Changing an antibody Fv against a Pseudomonas chaperone-like protein

The target is a Pseudomonas protein containing a phage tail assembly chaperone-like domain. The antibody's site on it spans strands, loops and helices.

Target sequence: MSVEMKYYKRPDGIGLPFAFHADGSQDAFILPGLVLMTDAEVQEHIERVTAPQALPADSERQWRDAELAALIWLRDRHRDQLEIGVATTLTAEQFSELLVFMQALRDWPQSEAFPDSAQRPVAPPWIADQSQ

Starting Fv: VH: QVQLQQSGAEVKKPGESLKISCEASGYSFTYYIIGWVRQMPGKGLEWMGIINPGNSATRYSPPFQGQVTITADRSITTAYLEWSSLKASDTAMYYCARDYGYFGPGDFDPWGQGTLVTVSS VL: DIQMTQSPDSLAVSLGERATINCESSQTLRSSNYGIELLAWYQQKPGQPPKLLISWALVRFSGVPDRFSGSGSGTSFTLTISSLQAEDVAVYYCQQSLSNHITFGQGTRLEIK

The two are predicted to dock like this:
Amino acid sequence: MSVEMKYYKRPDGIGLPFAFHADGSQDAFILPGLVLMTDAEVQEHIERVTAPQALPADSERQWRDAELAALIWLRDRHRDQLEIGVATTLTAEQFSELLVFMQALRDWPQSEAFPDSAQRPVAPPWIADQSQ
Amino acid sequence: QVQLQQSGAEVKKPGESLKISCEASGYSFTYYIIGWVRQMPGKGLEWMGIINPGNSATRYSPPFQGQVTITADRSITTAYLEWSSLKASDTAMYYCARDYGYFGPGDFDPWGQGTLVTVSS
Amino acid sequence: DIQMTQSPDSLAVSLGERATINCESSQTLRSSNYGIELLAWYQQKPGQPPKLLISWALVRFSGVPDRFSGSGSGTSFTLTISSLQAEDVAVYYCQQSLSNHITFGQGTRLEIK
Repeated sequence: MSVEMKYYKRPDGIGLPFAFHADGSQDAFILPGLVLMTDAEVQEHIERVTAPQALPADSERQWRDAELAALIWLRDRHRDQLEIGVATTLTAEQFSELLVFMQALRDWPQSEAFPDSAQRPVAPPWIADQSQ
Repeated sequence: QVQLQQSGAEVKKPGESLKISCEASGYSFTYYIIGWVRQMPGKGLEWMGIINPGNSATRYSPPFQGQVTITADRSITTAYLEWSSLKASDTAMYYCARDYGYFGPGDFDPWGQGTLVTVSS
Repeated sequence: DIQMTQSPDSLAVSLGERATINCESSQTLRSSNYGIELLAWYQQKPGQPPKLLISWALVRFSGVPDRFSGSGSGTSFTLTISSLQAEDVAVYYCQQSLSNHITFGQGTRLEIK
């Protein structure tokens, strides 16, 4: 028959929980200072570690789509400013860099480095200074 | 870096005593259980037993109960496996491993590099 | 004690193909509460100590490539390598930790075909 388990955590919450038999047969191995977890804490931990994980390719496509969506307002603002004949907030060079970056994002799934998140296209640094 | 550094290879004769060591570093020694695993030449893995280094409690697999002694010295963060009288059938690779306990008893990471014990006349 | 039986004893698989290793236990490895399967998988490359791959039948240990996956429940478990790489040549062991006396399967030797 199955064995009932009880779970302990470190008091500071650092590291992973520890499992022992609930019948006391392993109590000599309960390390000093561990704190018994509640059922709710155990269930939350199990749900977190057993949750289905997205495939790396799916995660990278989601990241790419979110990045493109976050940049559309910059492109639209620049084009609107040109059309109405006012001074543009971005320089022509910055706008060109923006379009190149947006194209690199569109091409990301075709890259040999896809889906390695460490090899993602890198945004021009000035994008972080922009606010809507 | 968490490491388990084992003592060097041993060549012994039947009837001799032997104590091999497993020195832990990179973590608090009493925060984790240490286990010993035997691997006979060309064979699989066999769990020998465990020690709680904080209180010296031990548990042995039945074939090893009374055949070996597992101890620990907290002052030098070292676990030991000891035979009072070696047999030729004790020829094997011996690993120590840290039982970090997350998924239940016996989930071992890391392992020591192993100590080869050869017992022959 | 809980007996752990692996199959096959050895197999050869072509690079890039799927490898499947089975593990059977003599009794259920499912805890009576929380439904946790107390089964682990280890990889032992030639001349090296074992390395933990999978815990709880299905949870990859830190740093393990995602081509390794575990499945199964109760008494029947599977380790799958979705696209075999040259560095995956090893002996693979399942291990139960439900009992106070931990036991390993006899091992499965995986080779390149």

Numbering is sequential along each chain rather than by an antibody scheme. Initially, the heavy chain surrounds target F29, while the light chain follows the target's N-terminal segment and its helix from D39 to T50. Every structure and binding effect here is computed, not measured. Each step is compared with the parent, the best design so far, and its changes carry forward only if predicted binding improves.

1. What heavy-chain P105T with light-chain N33E and W56Y does to predicted binding is reduce it sharply. Light-chain N33 hydrogen-bonds to the target M5 backbone; glutamate loses that bond and sits near target E4, probably repelling it. Light-chain Y56 still meets target H45 and V49, and heavy-chain position 105 stays peripheral.

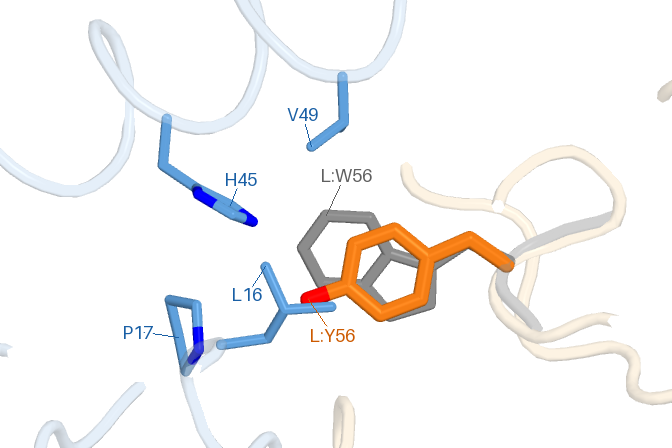
Light-chain W56Y is shown near target L16, P17, H45 and V49, with the old side chain gray, the new one orange and target residues blue. Dashes in these pictures mark polar contacts in a single prediction; the text follows the consensus of the predictions, so the two can differ.

2. The modelled interaction made by heavy-chain Y31D with light-chain V59I and L98Y keeps about the strength of the parent. Light-chain Y98 adds hydrogen bonds to the target backbone at M1 and V3, and light-chain I59 settles against target L16 and V49. However, light-chain W56 leaves V49, and the added contacts bring no clear benefit.

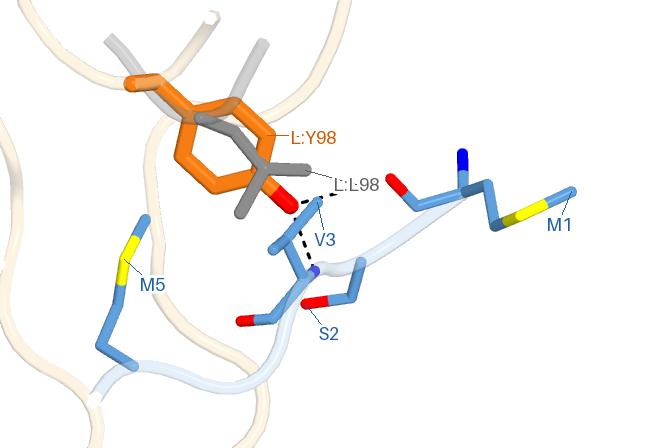
Light-chain L98Y is shown beside target M1, S2, V3 and M5.

3. With light-chain Y34W and S99I included, the binder is expected to underperform the parent. Tryptophan preserves the packing against target Y7 and the helix, but exchanges tyrosine's hydrogen bond to target D39 for one to the M5 backbone. Light-chain position 99 only grazes target H21 either way, so the tryptophan seems the likelier cause.

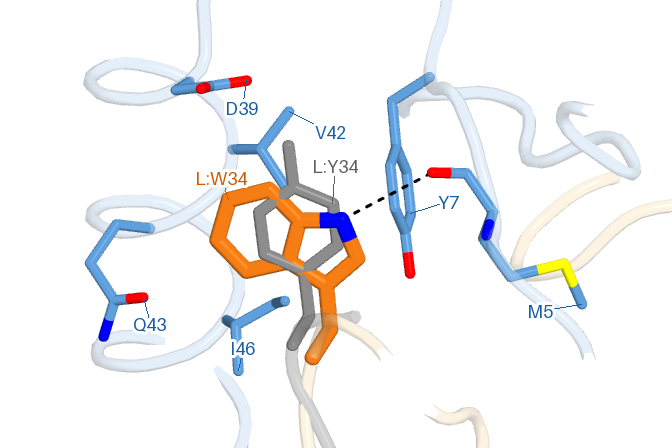
Light-chain Y34W is shown among target M5, Y7, D39, V42, Q43 and I46.

4. What heavy-chain Y32F and R59K with light-chain I36Q do to predicted binding is essentially nothing. In a shifted pose, heavy-chain F32 gains packing against target F18, while heavy-chain K59 loses arginine's bond to the target S25 backbone. Light-chain Q36 retains isoleucine's packing and adds a hydrogen bond to target Y7. Gains and losses may cancel.

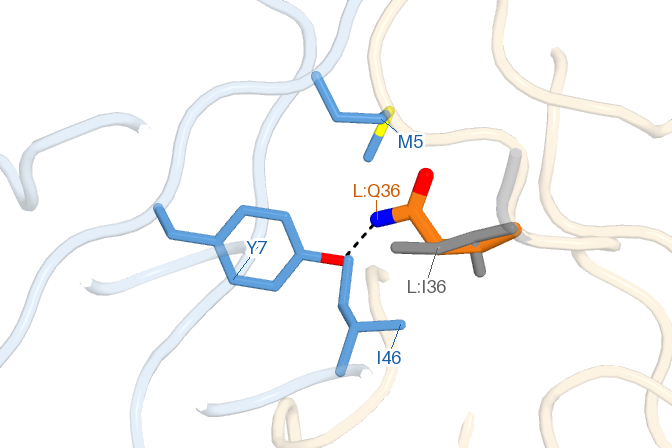
Light-chain I36Q is shown near target M5, Y7 and I46.

5. The interaction made by heavy-chain Y31I with light-chain N100Q is predicted to lose strength against the parent. Light-chain N100 hydrogen-bonds to target Q26, whereas the longer glutamine bonds to S25, suggesting that the amide's reach matters. Heavy-chain position 31 makes only glancing contact before and after.

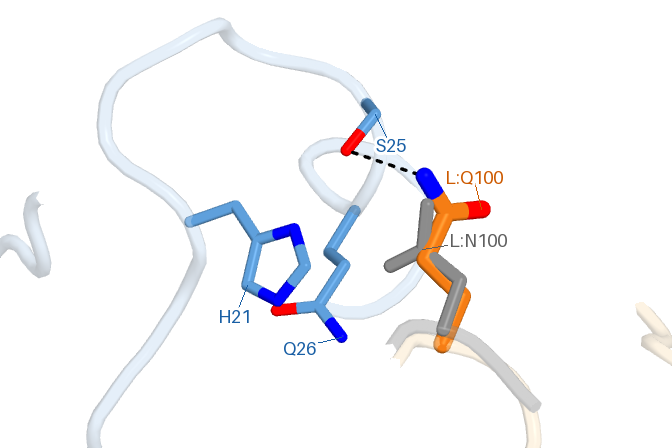
Light-chain N100Q is shown beside target H21, S25 and Q26.

6. Carrying heavy-chain G101V and Y102F with light-chain N33E, the binder is expected to trail the parent. Neither new heavy-chain residue holds a steady contact, and tyrosine's packing against target L16 disappears. The glutamate again forfeits the bond to target M5 and lies near acidic E4 and D39, consistent with repulsion.

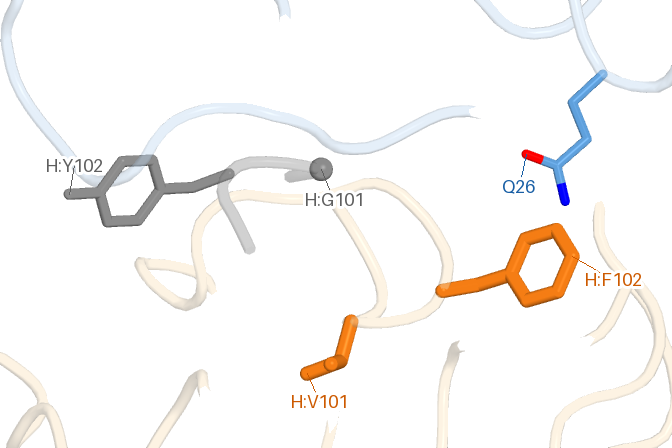
Heavy-chain G101V and Y102F are shown with target Q26.

7. The predicted effect of heavy-chain Y102F with light-chain N33I and I36L is to reduce binding. Light-chain I33 has no amide to bond with the target M5 backbone and loses steady contact, so avoiding negative charge here may not be enough. Heavy-chain F102 only skims target L16, while light-chain L36 packs much as isoleucine does.

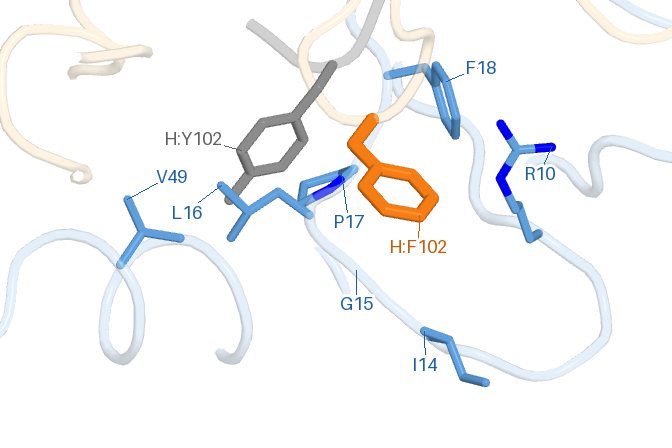
Heavy-chain Y102F is shown near target L16, P17 and F18.

8. With heavy-chain Y31D and light-chain L98I, the modelled interaction keeps roughly the parent's strength. Isoleucine, like leucine, rests on target V3 and bonds through its own backbone to target H21. Heavy-chain position 31 stays marginal, and extra packing by the heavy-chain CDR3 loop makes no evident difference.

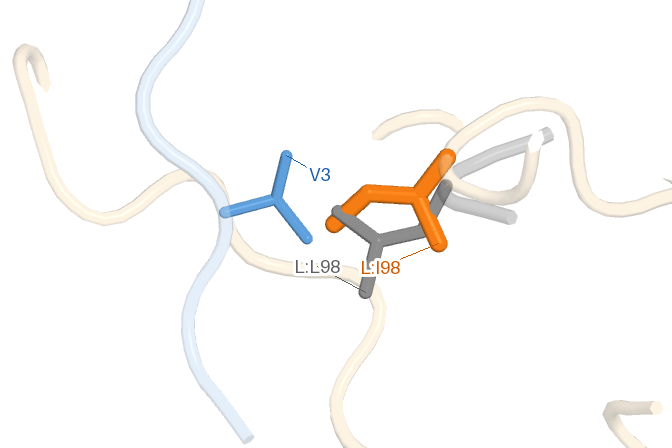
Light-chain L98I is shown against target V3.

9. With heavy-chain S28T and I33L and light-chain Y34N included, the binder is predicted to underperform the parent. The small asparagine bonds to target Y7 but gives up tyrosine's bond to D39 and its packing against V42 and Q43, probably for lack of reach. Heavy-chain L33 also loses target L31, while heavy-chain position 28 remains unengaged.

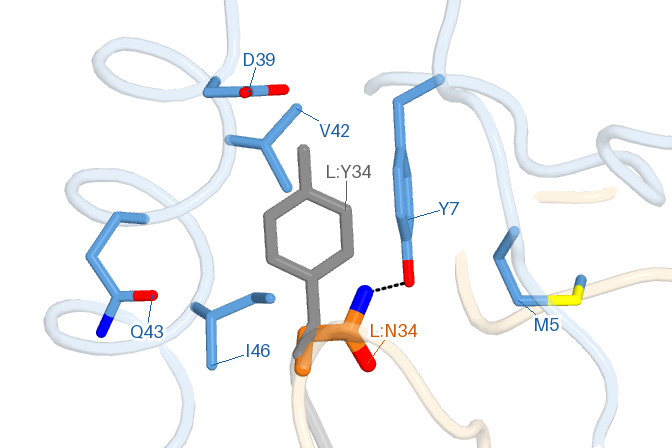
Light-chain Y34N is shown among target Y7, D39, V42, Q43 and I46.

10. What heavy-chain Y102G and F103S with light-chain S31A do to predicted binding is improve it, making this the new parent. Glycine gives up tyrosine's packing against target L16, serine replaces a ring with no stable partner, and alanine preserves contact with target M5. Elsewhere, the heavy-chain Y31 backbone gains a bond to target R10. Smaller side chains may let the heavy-chain loop fit more easily, though the contacts alone do not explain the gain.

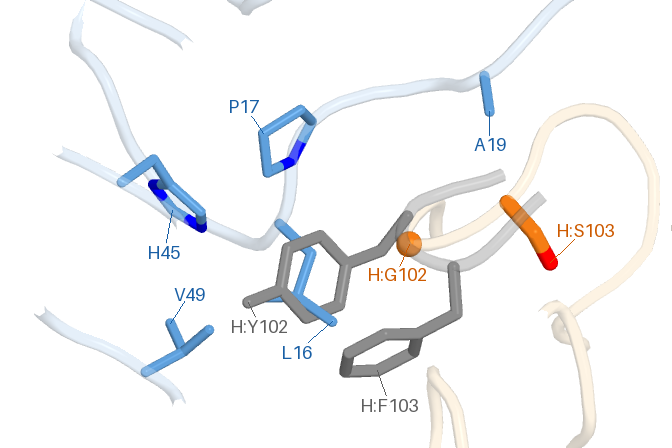
Heavy-chain Y102G and F103S are shown near target L16, P17, A19, H45 and V49.

11. The modelled interaction made by heavy-chain N52R and N55D with light-chain R30N loses strength against the parent. Both heavy-chain asparagines bond to the target A28 backbone. Arginine preserves its bond and adds one to target I30, but aspartate, lacking a side-chain donor, disengages. Light-chain N30 gains a backbone bond with target V3, while light-chain N33 and L38 lose contacts with target M5.

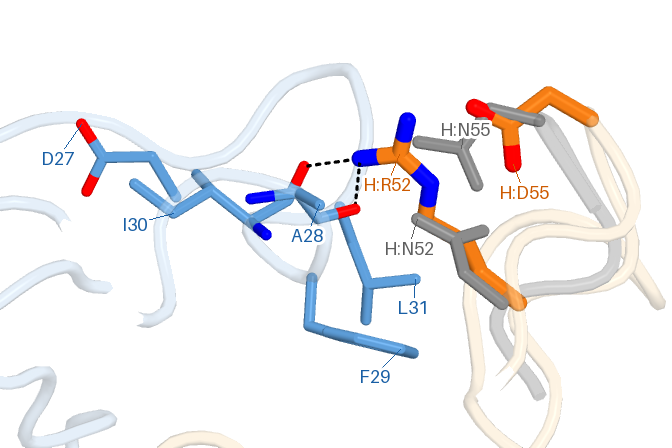
Heavy-chain N52R and N55D are shown beside target A28, F29, I30 and L31.

12. With heavy-chain Y31E and light-chain L38F included, the binder is expected to outbind the parent, and both changes carry forward. Phenylalanine keeps leucine's contacts with target M5 and A19 and also reaches Y7, plausibly filling this hydrophobic patch better. Glutamate loses tyrosine's packing against target P32 but retains the backbone bond to target R10, whose positive charge may suit it.

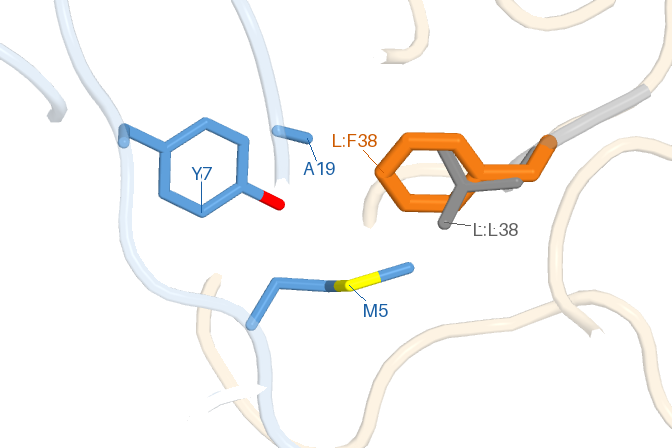
Light-chain L38F is shown against target M5, Y7 and A19.

13. The predicted effect of heavy-chain G54Y and D99A with light-chain L98I is to improve binding, and this becomes the parent. Tyrosine reaches target P32 where glycine offers nothing, and isoleucine preserves leucine's contacts. Alanine only brushes target F18, but nearby heavy-chain G102 now pairs backbone to backbone with target P17 and A19. Removing aspartate may help that loop settle, although heavy-chain E31 loses its backbone bond to target R10.

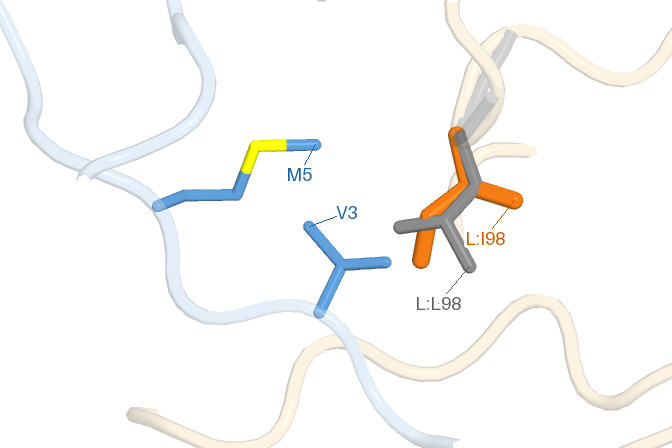
Light-chain L98I is shown beside target V3 and M5.

14. With heavy-chain I33L and Y54G and light-chain F38Y, the computed interaction is weaker than the parent's. Returning to glycine removes the packing against target P32, while leucine keeps target F29 and L31. Light-chain Y38 hydrogen-bonds to target Y7, but neither it nor light-chain I36 now packs against that ring. The bond may be poor compensation for the lost nonpolar contact.

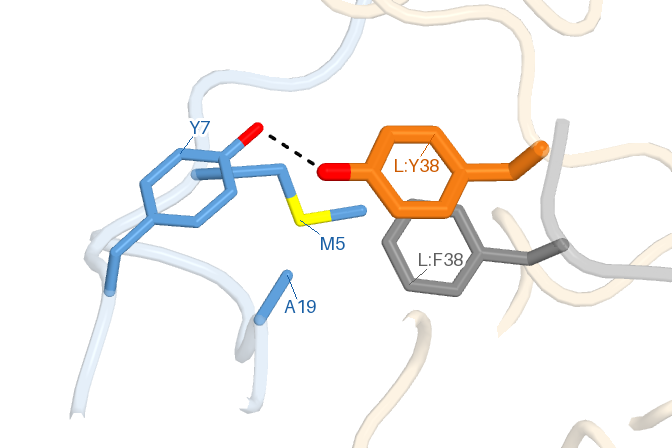
Light-chain F38Y is shown against target M5, Y7 and A19.

15. Carrying heavy-chain N52F with light-chain S32K and N33W, the binder is predicted to fall short of the parent. Each change removes a hydrogen bond to the target backbone, at A28, E4 and M5 respectively. The larger side chains all find packing, but apparently cannot replace those small polar groups.

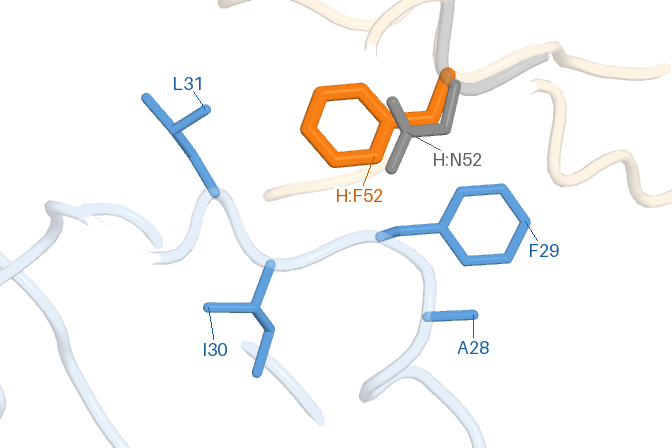
Heavy-chain N52F is shown beside target A28, F29, I30 and L31.

16. What light-chain I36Y, F38D and S97V do to predicted binding is reduce it. Tyrosine extends contact along the target helix to V42 and H45, and valine finds no lasting partner. Aspartate abandons phenylalanine's packing against target M5, Y7 and A19; putting charge by this hydrophobic patch is a likely cost.

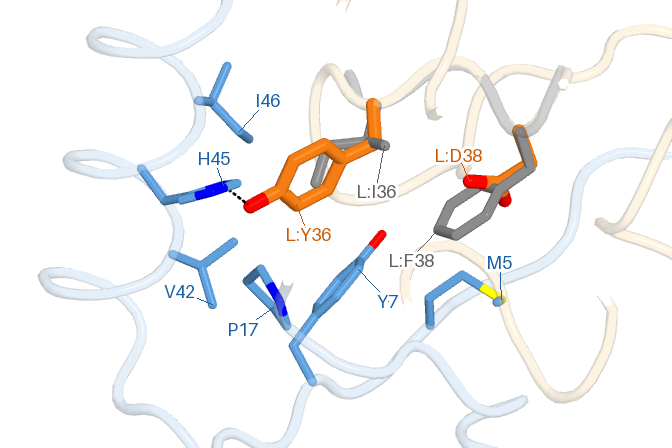
Light-chain I36Y and F38D are shown near target M5, Y7, V42, H45 and I46.

17. The modelled interaction made by heavy-chain N55F with light-chain A31L and N100L loses a great deal of strength against the parent. All the new side chains find packing, but the asparagines' hydrogen bonds vanish: heavy-chain N55 to target A28, and light-chain N100 to target H21, S25 and Q26. Backbone pairing with target V3 and A19 also breaks, suggesting that the added bulk disturbs neighbouring loops.

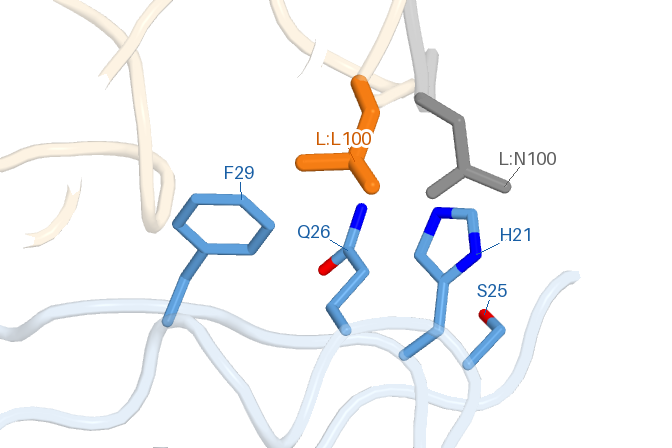
Light-chain N100L is shown beside target H21, S25, Q26 and F29.

The best design overall comes from step 13 and is predicted to bind far better than the start. It carries heavy-chain Y31E, G54Y, D99A, Y102G and F103S, with light-chain S31A, L38F and L98I.

Final Fv: VH: QVQLQQSGAEVKKPGESLKISCEASGYSFTEYIIGWVRQMPGKGLEWMGIINPYNSATRYSPPFQGQVTITADRSITTAYLEWSSLKASDTAMYYCARAYGGSGPGDFDPWGQGTLVTVSS VL: DIQMTQSPDSLAVSLGERATINCESSQTLRASNYGIEFLAWYQQKPGQPPKLLISWALVRFSGVPDRFSGSGSGTSFTLTISSLQAEDVAVYYCQQSISNHITFGQGTRLEIK

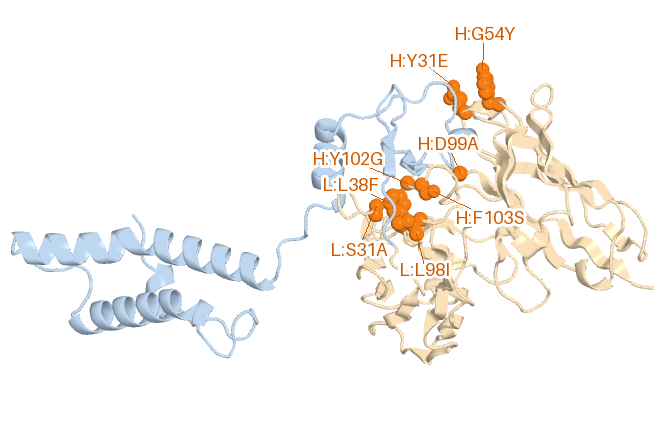
The final complex is shown with the target pale blue, the binder pale orange and side chains that differ from the start as orange spheres.

Because changes arrive in groups, preferences at single positions are inferences. In the light chain, the predictions favor Y34 against the target helix, bonded to D39, and a nonpolar ring at position 38 over target M5, Y7 and A19. They also favor short polar side chains: light-chain S32 and N33 along the target's N-terminal backbone, and light-chain N100 by target H21, S25 and Q26. Light-chain position 98 tolerates several hydrophobic residues.

In the heavy chain, the predictions favor I33 and I50 around target F29, N52 and N55 bonded to the target A28 backbone, and tyrosine at position 54 over target P32. Heavy-chain E31 forms a salt bridge with target R10 in the final model. Small residues at heavy-chain positions 99, 102 and 103 appear to let that loop's backbone pair with target P17 and A19.

The predictions disfavor negative charge near target E4 and D39 or against the M5 and Y7 patch, and bulky hydrophobic replacements for the hydrogen-bonding asparagines.